The surface this binder covers is mostly helical, with aromatic and aliphatic side chains lying among charged and polar ones. It belongs to an S100/CaBP-9k-type calcium binding subdomain domain-containing protein from Poeciliinae, and the sequence shown may be one domain of it.

Target: MLRTDQCVDEPKLSPYSELEKAINTLVSQFHSASADNSPTLKTEEFKGLLSSNMPNLVKGINTEQGLGEIMRKMGVADGEGISFKHFWSLIESVASNQHNLLSQAGSSCNCILL

Starting design, a 91-residue minibinder: MSMEELIKLYEEAARAAERGEDPEKILERLRNIYAEAREMFDALTDEVDELLANGDPGVEAAMEEEAYVGRFMMRVLRLYLMVREKLRAAQ

A model of the two together, with the target as the first chain:
């Protein structure tokens, strides 16, 4: 609720707000990125998705090392395809900015998704 | 629980936050709202995957619902982070 004495009808725009607006596109793009309609993406498909839709996030992941680090933080096991659940964990991390979900190990369960 | 009910709970938590009510209780409420929404979201993700595999034209509507729940979850997360930051700043 906004009081009449406040000038702001909605939260100020921020990177988090921009992500909220992009959710429709991100959902659609993830599900269409799999060439074989698999529920998971191959590493190359995932890299393409990030480059096309989250360019500011991905400035540091053009290397195999940078992508591997992001995938590990998302909880993707070696050789595992990237599921939408993994992808959503990345979206949550981007929205948070200050979250290092791994350094908050006791908070990395379902309740940490906040 | 339905999205209508979750939105109502979110709005109540947002009003409580604006009034400066107990931030630890508000954080707990927002965590619960997010968890409930996430269960619905995961089910929608499974449905979208199935509809895509079957070539079902209903997938477009399912993806719209998935995106809608996703946007709601982001709003809940935003409020959670704002309340948590205020709590941390007070300590």
């Amino acid at each position: 609720m906004l009081r009449t004495d406040q000038c702001v009808d909605e939260p100020k725009l921020s990177p988090y707000s921009e992500l909220e607006k992009a959710i429709n596109t991100l959902v659609s793009q993830f599900h269409s990125a799999s060439a074989d309609n698999s529920p998971t993406l191959k590493t190359e498909e995932f890299k393409g998705l990030l480059s096309s839709n989250m360019p500011n996030l991905v400035k540091g992941i053009n290397t195999e090392q940078g992508l591997g680090e992001i995938m590990r933080k998302m909880g993707v096991a070696d050789g595992e395809g990237i599921s939408f659940k993994h992808f959503w964990s990345l979206i949550e991390s981007v929205a948070s900015n200050q979250h290092n979900l791994l350094s908050q190990a006791g908070s990395s369960c379902n309740c940490i998704l906040l | 629980m339905s999205m209508e009910e979750l939105i109502k709970l979110y709005e109540e938590a947002a009003r409580a936050a604006e009034r400066g009510e107990d931030p630890e209780k508000i954080l707990e409420r927002l965590r619960n709202i997010y968890a409930e929404a996430r269960e619905m979201f995961d089910a929608l993700t499974d449905e979208v995957d199935e509809l895509l595999a079957n070539g079902d034209p209903g997938v477009e509507a399912a993806m719209e619902e998935e995106a809608y729940v996703g946007r709601f979850m982001m709003r809940v997360l935003r409020l959670y982070l704002m309340v948590r930051e205020k709590l941390r700043a007070a300590q």

Every structure and outcome here reflects a computer model's reading of the interface, and none was measured in a laboratory.

The binder meets the target with its second and third helices. Each mutant is made from, and compared with, the best design so far, called the incumbent.

Problem. What happens when binder Met74, in helix 3, is changed to Ile?

Solution. The modelled interface improves, and this mutant becomes the incumbent. Met74 lies against target Glu20, Ile23, Trp88 and Ile91, while Ile keeps Glu20 and Trp88. The binder shifts, bringing its Asp42 against target Lys85. The shorter, stiffer side chain may let the helices settle better.

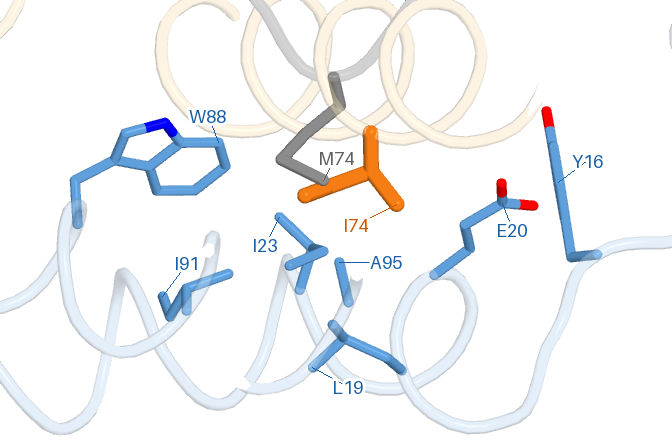
Binder Met74 to Ile near target Glu20, Ile23, Trp88 and Ile91, with the old side chain gray, the new one orange and target residues blue. The close-ups each come from a single predicted structure, whose polar contacts are dashed; a bond that most other predictions lack is treated as absent in the text.

Problem. How does the binder fare with Glu65 to Ile, Tyr68 to Asn and Arg84 to Trp, all in helix 3?

Solution. Predicted affinity falls sharply, and the incumbent stays. None of the original residues holds a steady target contact, and the mutant cannot be placed reliably, so contacts do not explain the loss.

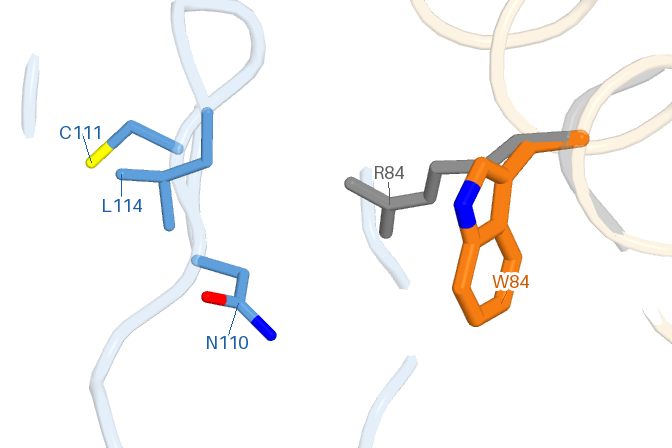
Binder Arg84 to Trp, overlaid on the earlier pose, near target Asn110, Cys111 and Leu114.

Problem. What follows from binder Glu11 to Gln in helix 1, with Tyr34 to Glu and Phe41 to Tyr in helix 2?

Solution. The modelled interface deteriorates badly, leaving no trustworthy pose. In the incumbent, Glu11 has no regular partner, Tyr34 hydrogen-bonds to target Trp88 and Glu92, and Phe41 rests on target Phe84 and Trp88. Glu34 might repel Glu92, and a hydroxyl at 41 might be costly to bury, but the effects cannot be separated.

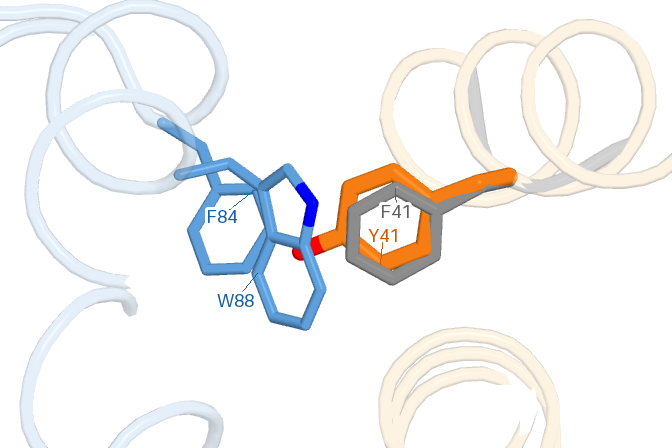
Binder Phe41 to Tyr, overlaid on the earlier pose, beside target Phe84 and Trp88.

Problem. What does binder Asp42 to Asn, in helix 2, do?

Solution. The mutant is far inferior by the score. Asp42 touches target Lys85, whereas Asn makes no lasting contact and the binder moves. Since the side chains are similar in size, the negative charge near that lysine probably matters.

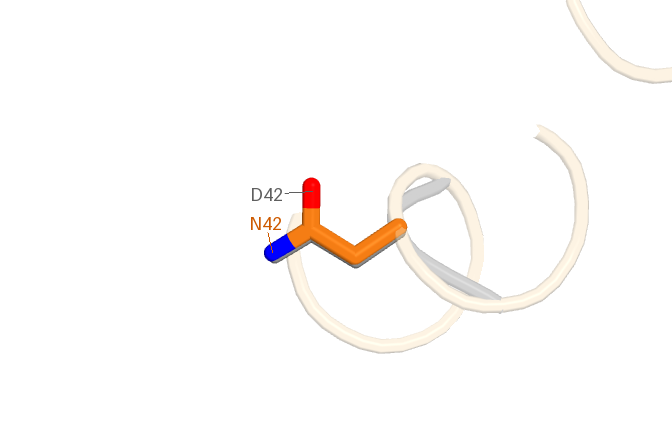
Binder Asp42 to Asn, with the old binder overlaid on the new pose and no target residue close enough to draw.

Problem. How does binder Glu66 to Gln, in helix 3, compare?

Solution. Predicted affinity falls, so the incumbent stands. Both residues contact target Val27 and Phe84 and hydrogen-bond to His31, but Gln no longer nestles against that histidine. The looser fit may be a cost in this design.

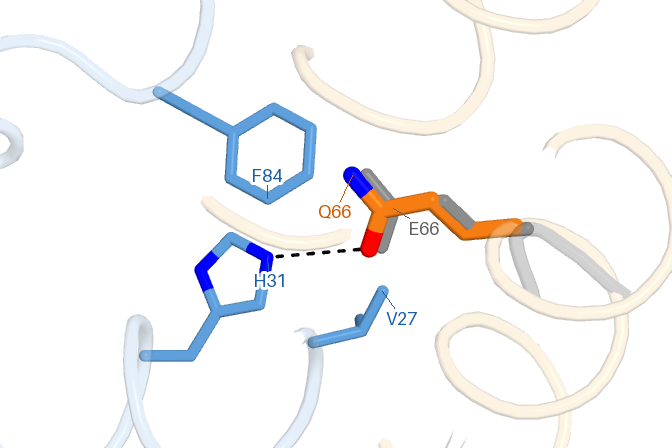
Binder Glu66 to Gln among target Val27, His31 and Phe84.

Problem. What is the effect of binder Met63 to Ile, in helix 3?

Solution. Predicted affinity rises, and Ile63 is carried forward. Both side chains lean on target His31, so no new partner explains the gain. Ile may offer similar hydrophobic contact with less flexibility to lose on binding.

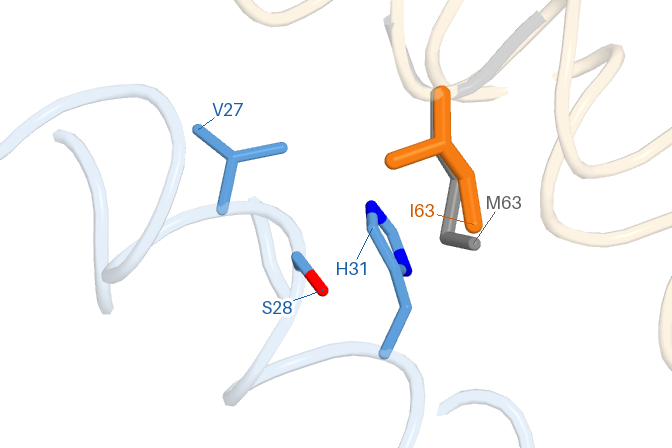
Binder Met63 to Ile near target Val27, Ser28 and His31, with the old binder overlaid on the new pose.

Problem. What comes of combining binder Phe41 to Met and Ala53 to Leu, in helix 2, with Glu66 to Gln?

Solution. This mutant is superior by the score, and all three mutations enter the incumbent. Met41 keeps the contacts with target Phe84 and Trp88, and Leu53 reaches target Pro39, in a loop, where Ala had no stable contact. Gln66 touches target Val27 and Phe84, again keeping the hydrogen bond to His31 without the packing. Binder Val48 and Ile74 lose contacts that the previous incumbent makes with target His31 and Ile91, respectively. Because Gln66 alone was unfavorable earlier, the gain plausibly comes from Met41, Leu53 or the combination.

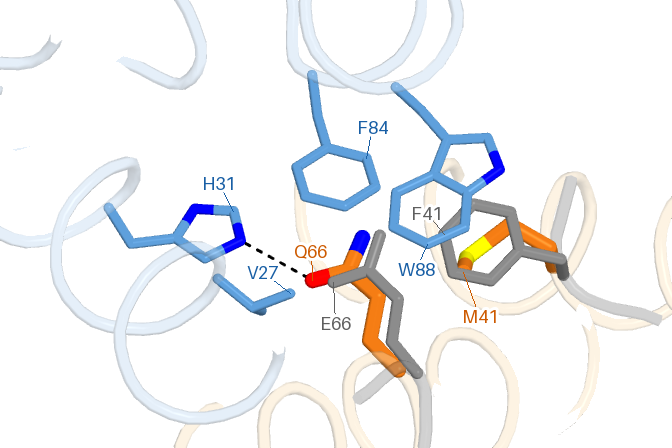
Binder Glu66 to Gln and Phe41 to Met, with target Val27, His31, Phe84 and Trp88.

Problem. How does binder Arg78 to Leu, in helix 3, turn out?

Solution. Predicted affinity is about level, and Arg78 stays. Either residue rests against target Tyr16, suggesting that this contact relies on the hydrocarbon part of the side chain more than on charge.

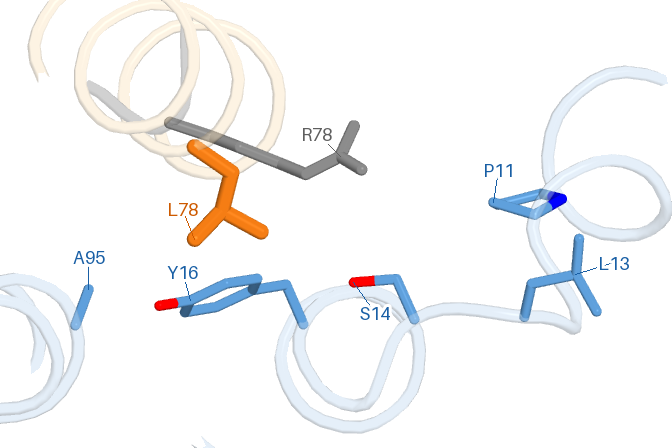
Binder Arg78 to Leu near target Leu13, Ser14, Tyr16 and Ala95.

Problem. What happens with binder Leu52 to Ile, in helix 2?

Solution. The two designs are comparable by the score, and Leu52 remains. Leu touches target Pro39, while Ile also meets Asn37 and Ser38. Touching more of this loop brings no evident advantage.

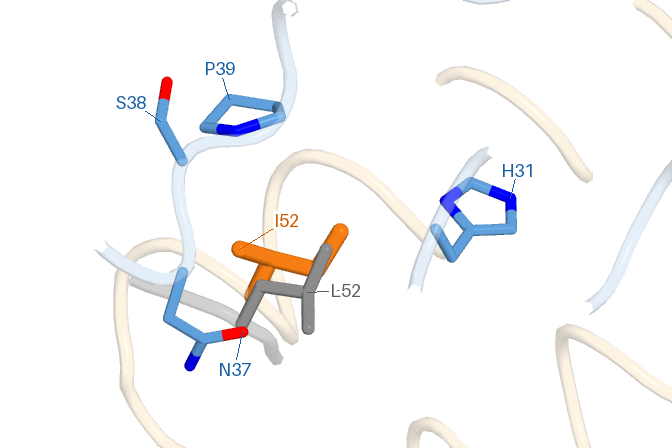
Binder Leu52 to Ile beside target His31, Asn37, Ser38 and Pro39.

Problem. What results from binder Glu85 to Asp, in helix 3?

Solution. The modelled interface holds roughly even, so the incumbent stays. Glu85 touches target Ser103, whereas the shorter Asp contacts and hydrogen-bonds to target His99. Binder Arg71 gains a hydrogen bond to the backbone of target Glu20, and binder Arg84 one to target Asn100. These bonds may do little more than replace bonds to water.

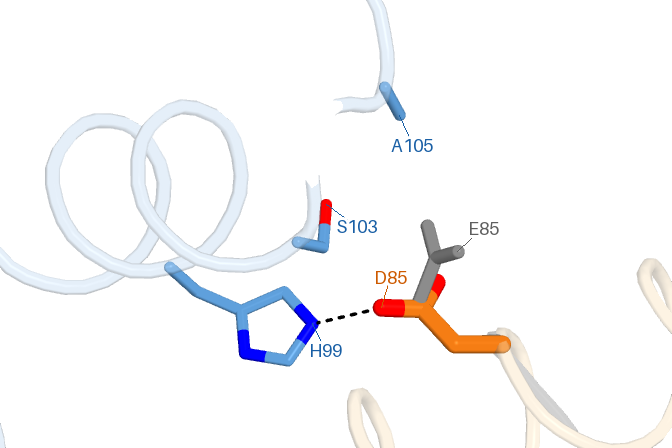
Binder Glu85 to Asp near target His99, Ser103 and Ala105.

Problem. How does the binder respond to Gly70 to Lys, Arg75 to Glu and Leu81 to Val, all in helix 3?

Solution. Predicted affinity falls steeply, and no dependable pose emerges. In the incumbent, Gly70 grazes target Ile23 and Trp88, Arg75 forms a salt bridge with target Glu20, and Leu81 meets target His99 through packing and a backbone hydrogen bond. Lys may crowd a hydrophobic spot, Glu may repel Glu20, and Val may fall short, but none can be singled out.

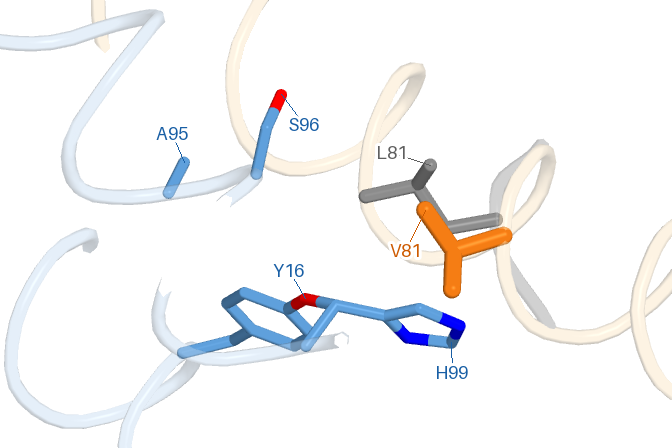
Binder Leu81 to Val, overlaid on the earlier pose, near target Tyr16, Ala95, Ser96 and His99.

Problem. What does Glu21 to Gly, in a binder loop, do?

Solution. Predicted affinity hardly moves, and the mutation is not kept. Neither residue engages the target. Binder Leu81 picks up a contact with target Ser96, without apparent benefit.

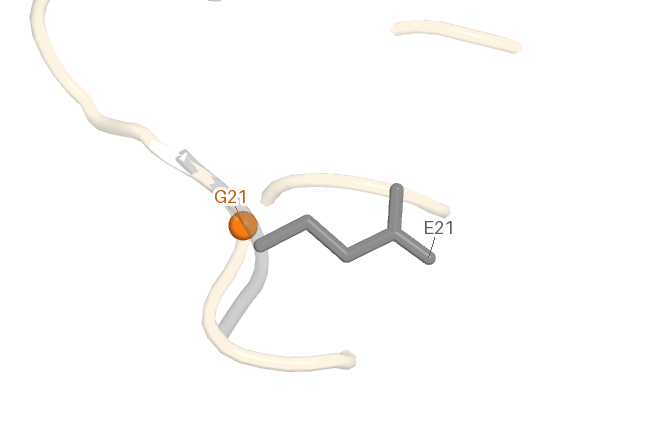
Binder Glu21 to Gly, with no target residue close enough to draw.

Problem. How does binder Arg75 to Asn, in helix 3, fare?

Solution. It roughly ties with the incumbent by the score, and Arg75 is retained. Asn gives up the salt bridge to target Glu20 and only brushes that residue and Tyr16, while binder Ala67 loses touch with target Asn24. The bridge therefore seems dispensable, perhaps because water competes for its charges.

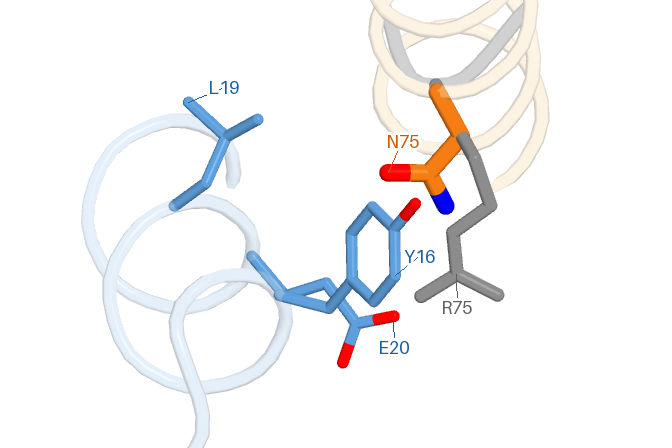
Binder Arg75 to Asn near target Tyr16, Leu19 and Glu20.

Problem. What follows from binder Leu9 to Glu in helix 1, with Lys25 to Glu and Ala37 to Gly in helix 2?

Solution. The modelled interface is about as good as before, and the incumbent stands. None of these positions contacts the target steadily in either design, which probably explains the tolerance.

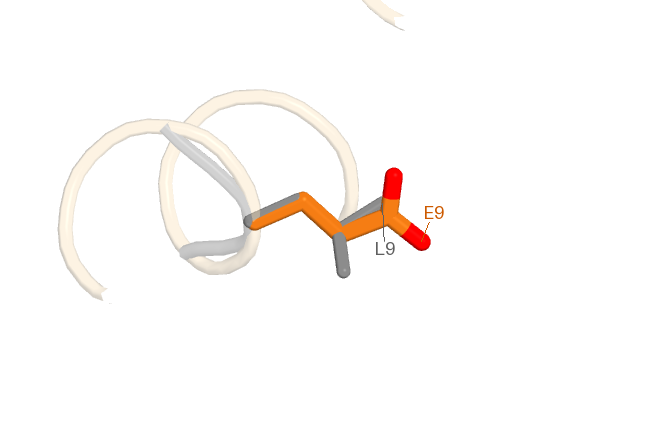
Binder Leu9 to Glu, with the old binder overlaid on the new pose and no target residue within drawing range.

Problem. What happens with binder Met41 to Glu in helix 2, plus Ile63 to Leu and Arg84 to Ser in helix 3?

Solution. The modelled interface deteriorates severely, and the binder's placement becomes uncertain. In the incumbent, Met41 lies on target Phe84 and Trp88, Ile63 lies on target His31, and Arg84 has no steady partner. A charge against the aromatic pair is a likely cause, though the other mutations may contribute.

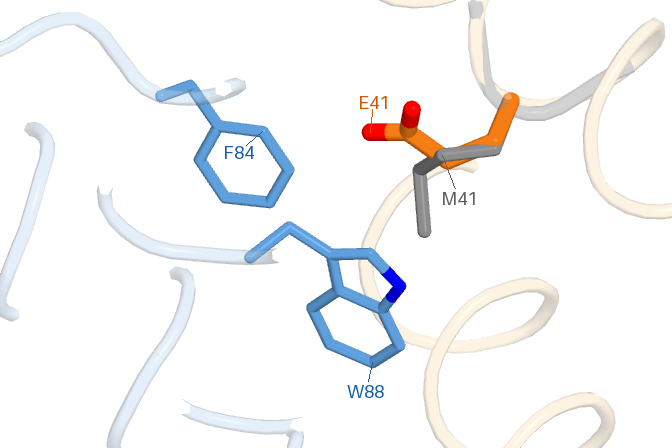
Binder Met41 to Glu, overlaid on the earlier pose, beside target Phe84 and Trp88.

Problem. What is the effect of binder Glu85 to Ser, in helix 3?

Solution. Predicted affinity is essentially unchanged, and Glu85 stays. Ser loses the contact with target Ser103 and finds no replacement. With Asp also neutral, this position appears to contribute little.

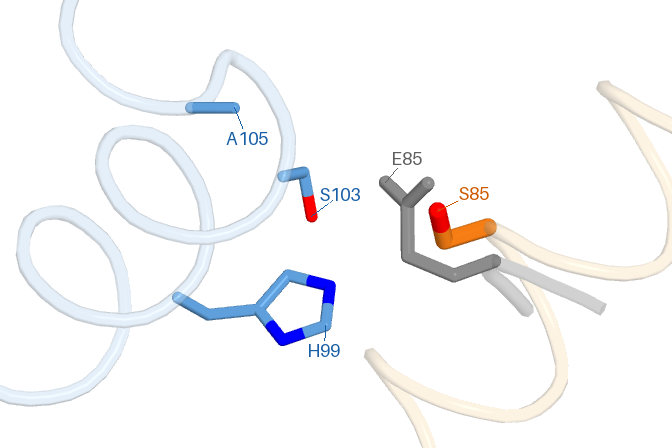
Binder Glu85 to Ser near target His99, Ser103 and Ala105.

Problem. How does binder Ile7 to Val, in helix 1, compare?

Solution. The mutant is about equal by the score and is not adopted. Neither side chain has a steady target contact. The pose shifts and binder Leu81 reaches target Ser96, again with no clear gain.

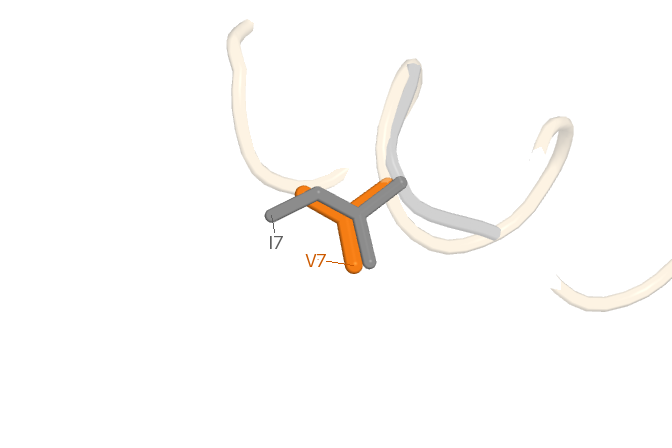
Binder Ile7 to Val, with no target residue close enough to draw.

The best design overall carries Phe41 to Met, Ala53 to Leu, Met63 to Ile, Glu66 to Gln and Met74 to Ile. It is far superior to the start by the score, and its interface is predicted with confidence.

Final design: MSMEELIKLYEEAARAAERGEDPEKILERLRNIYAEAREMMDALTDEVDELLLNGDPGVEAAIEEQAYVGRFMIRVLRLYLMVREKLRAAQ

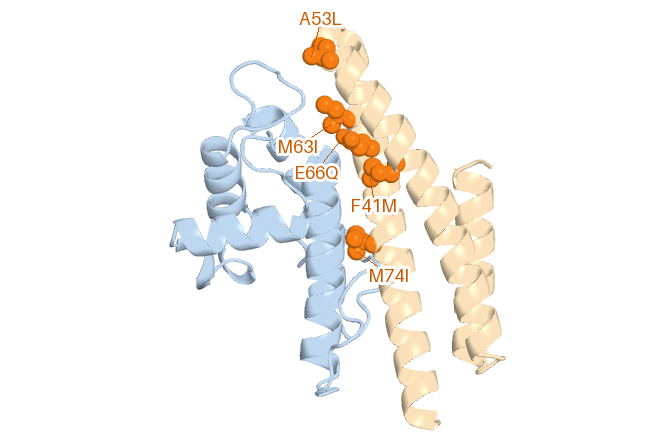
The final complex, with the target pale blue, the binder pale orange and side chains that differ from the start as orange spheres.

The predictions favor a binder that covers target Phe84 and Trp88 with uncharged, largely hydrophobic side chains, here Met41, Thr45, Met73 and Ile74. Ile is preferred to Met at binder position 74, which in the final design also meets target Leu19, Glu20 and Ile23, and at 63, against target His31. These are the two gains traced to single mutations. Met41, Leu53 on target Pro39, and Gln66 hydrogen-bonding to target His31 are supported only as a set.

Among polar binder residues, the predictions favor Asp over Asn at 42, although its contact with target Lys85 does not persist in the final model. Binder Tyr34 and Arg38 hold target Glu92 by a hydrogen bond and a salt bridge, but neither is tested alone. Binder positions 52, 78 and 85 tolerate the substitutions tried, as 75 tolerates Asn. On the less certain evidence of combined mutations, the predictions argue against Glu or Tyr at binder position 41, Lys at 70, and acidic side chains facing target Glu20 or Glu92.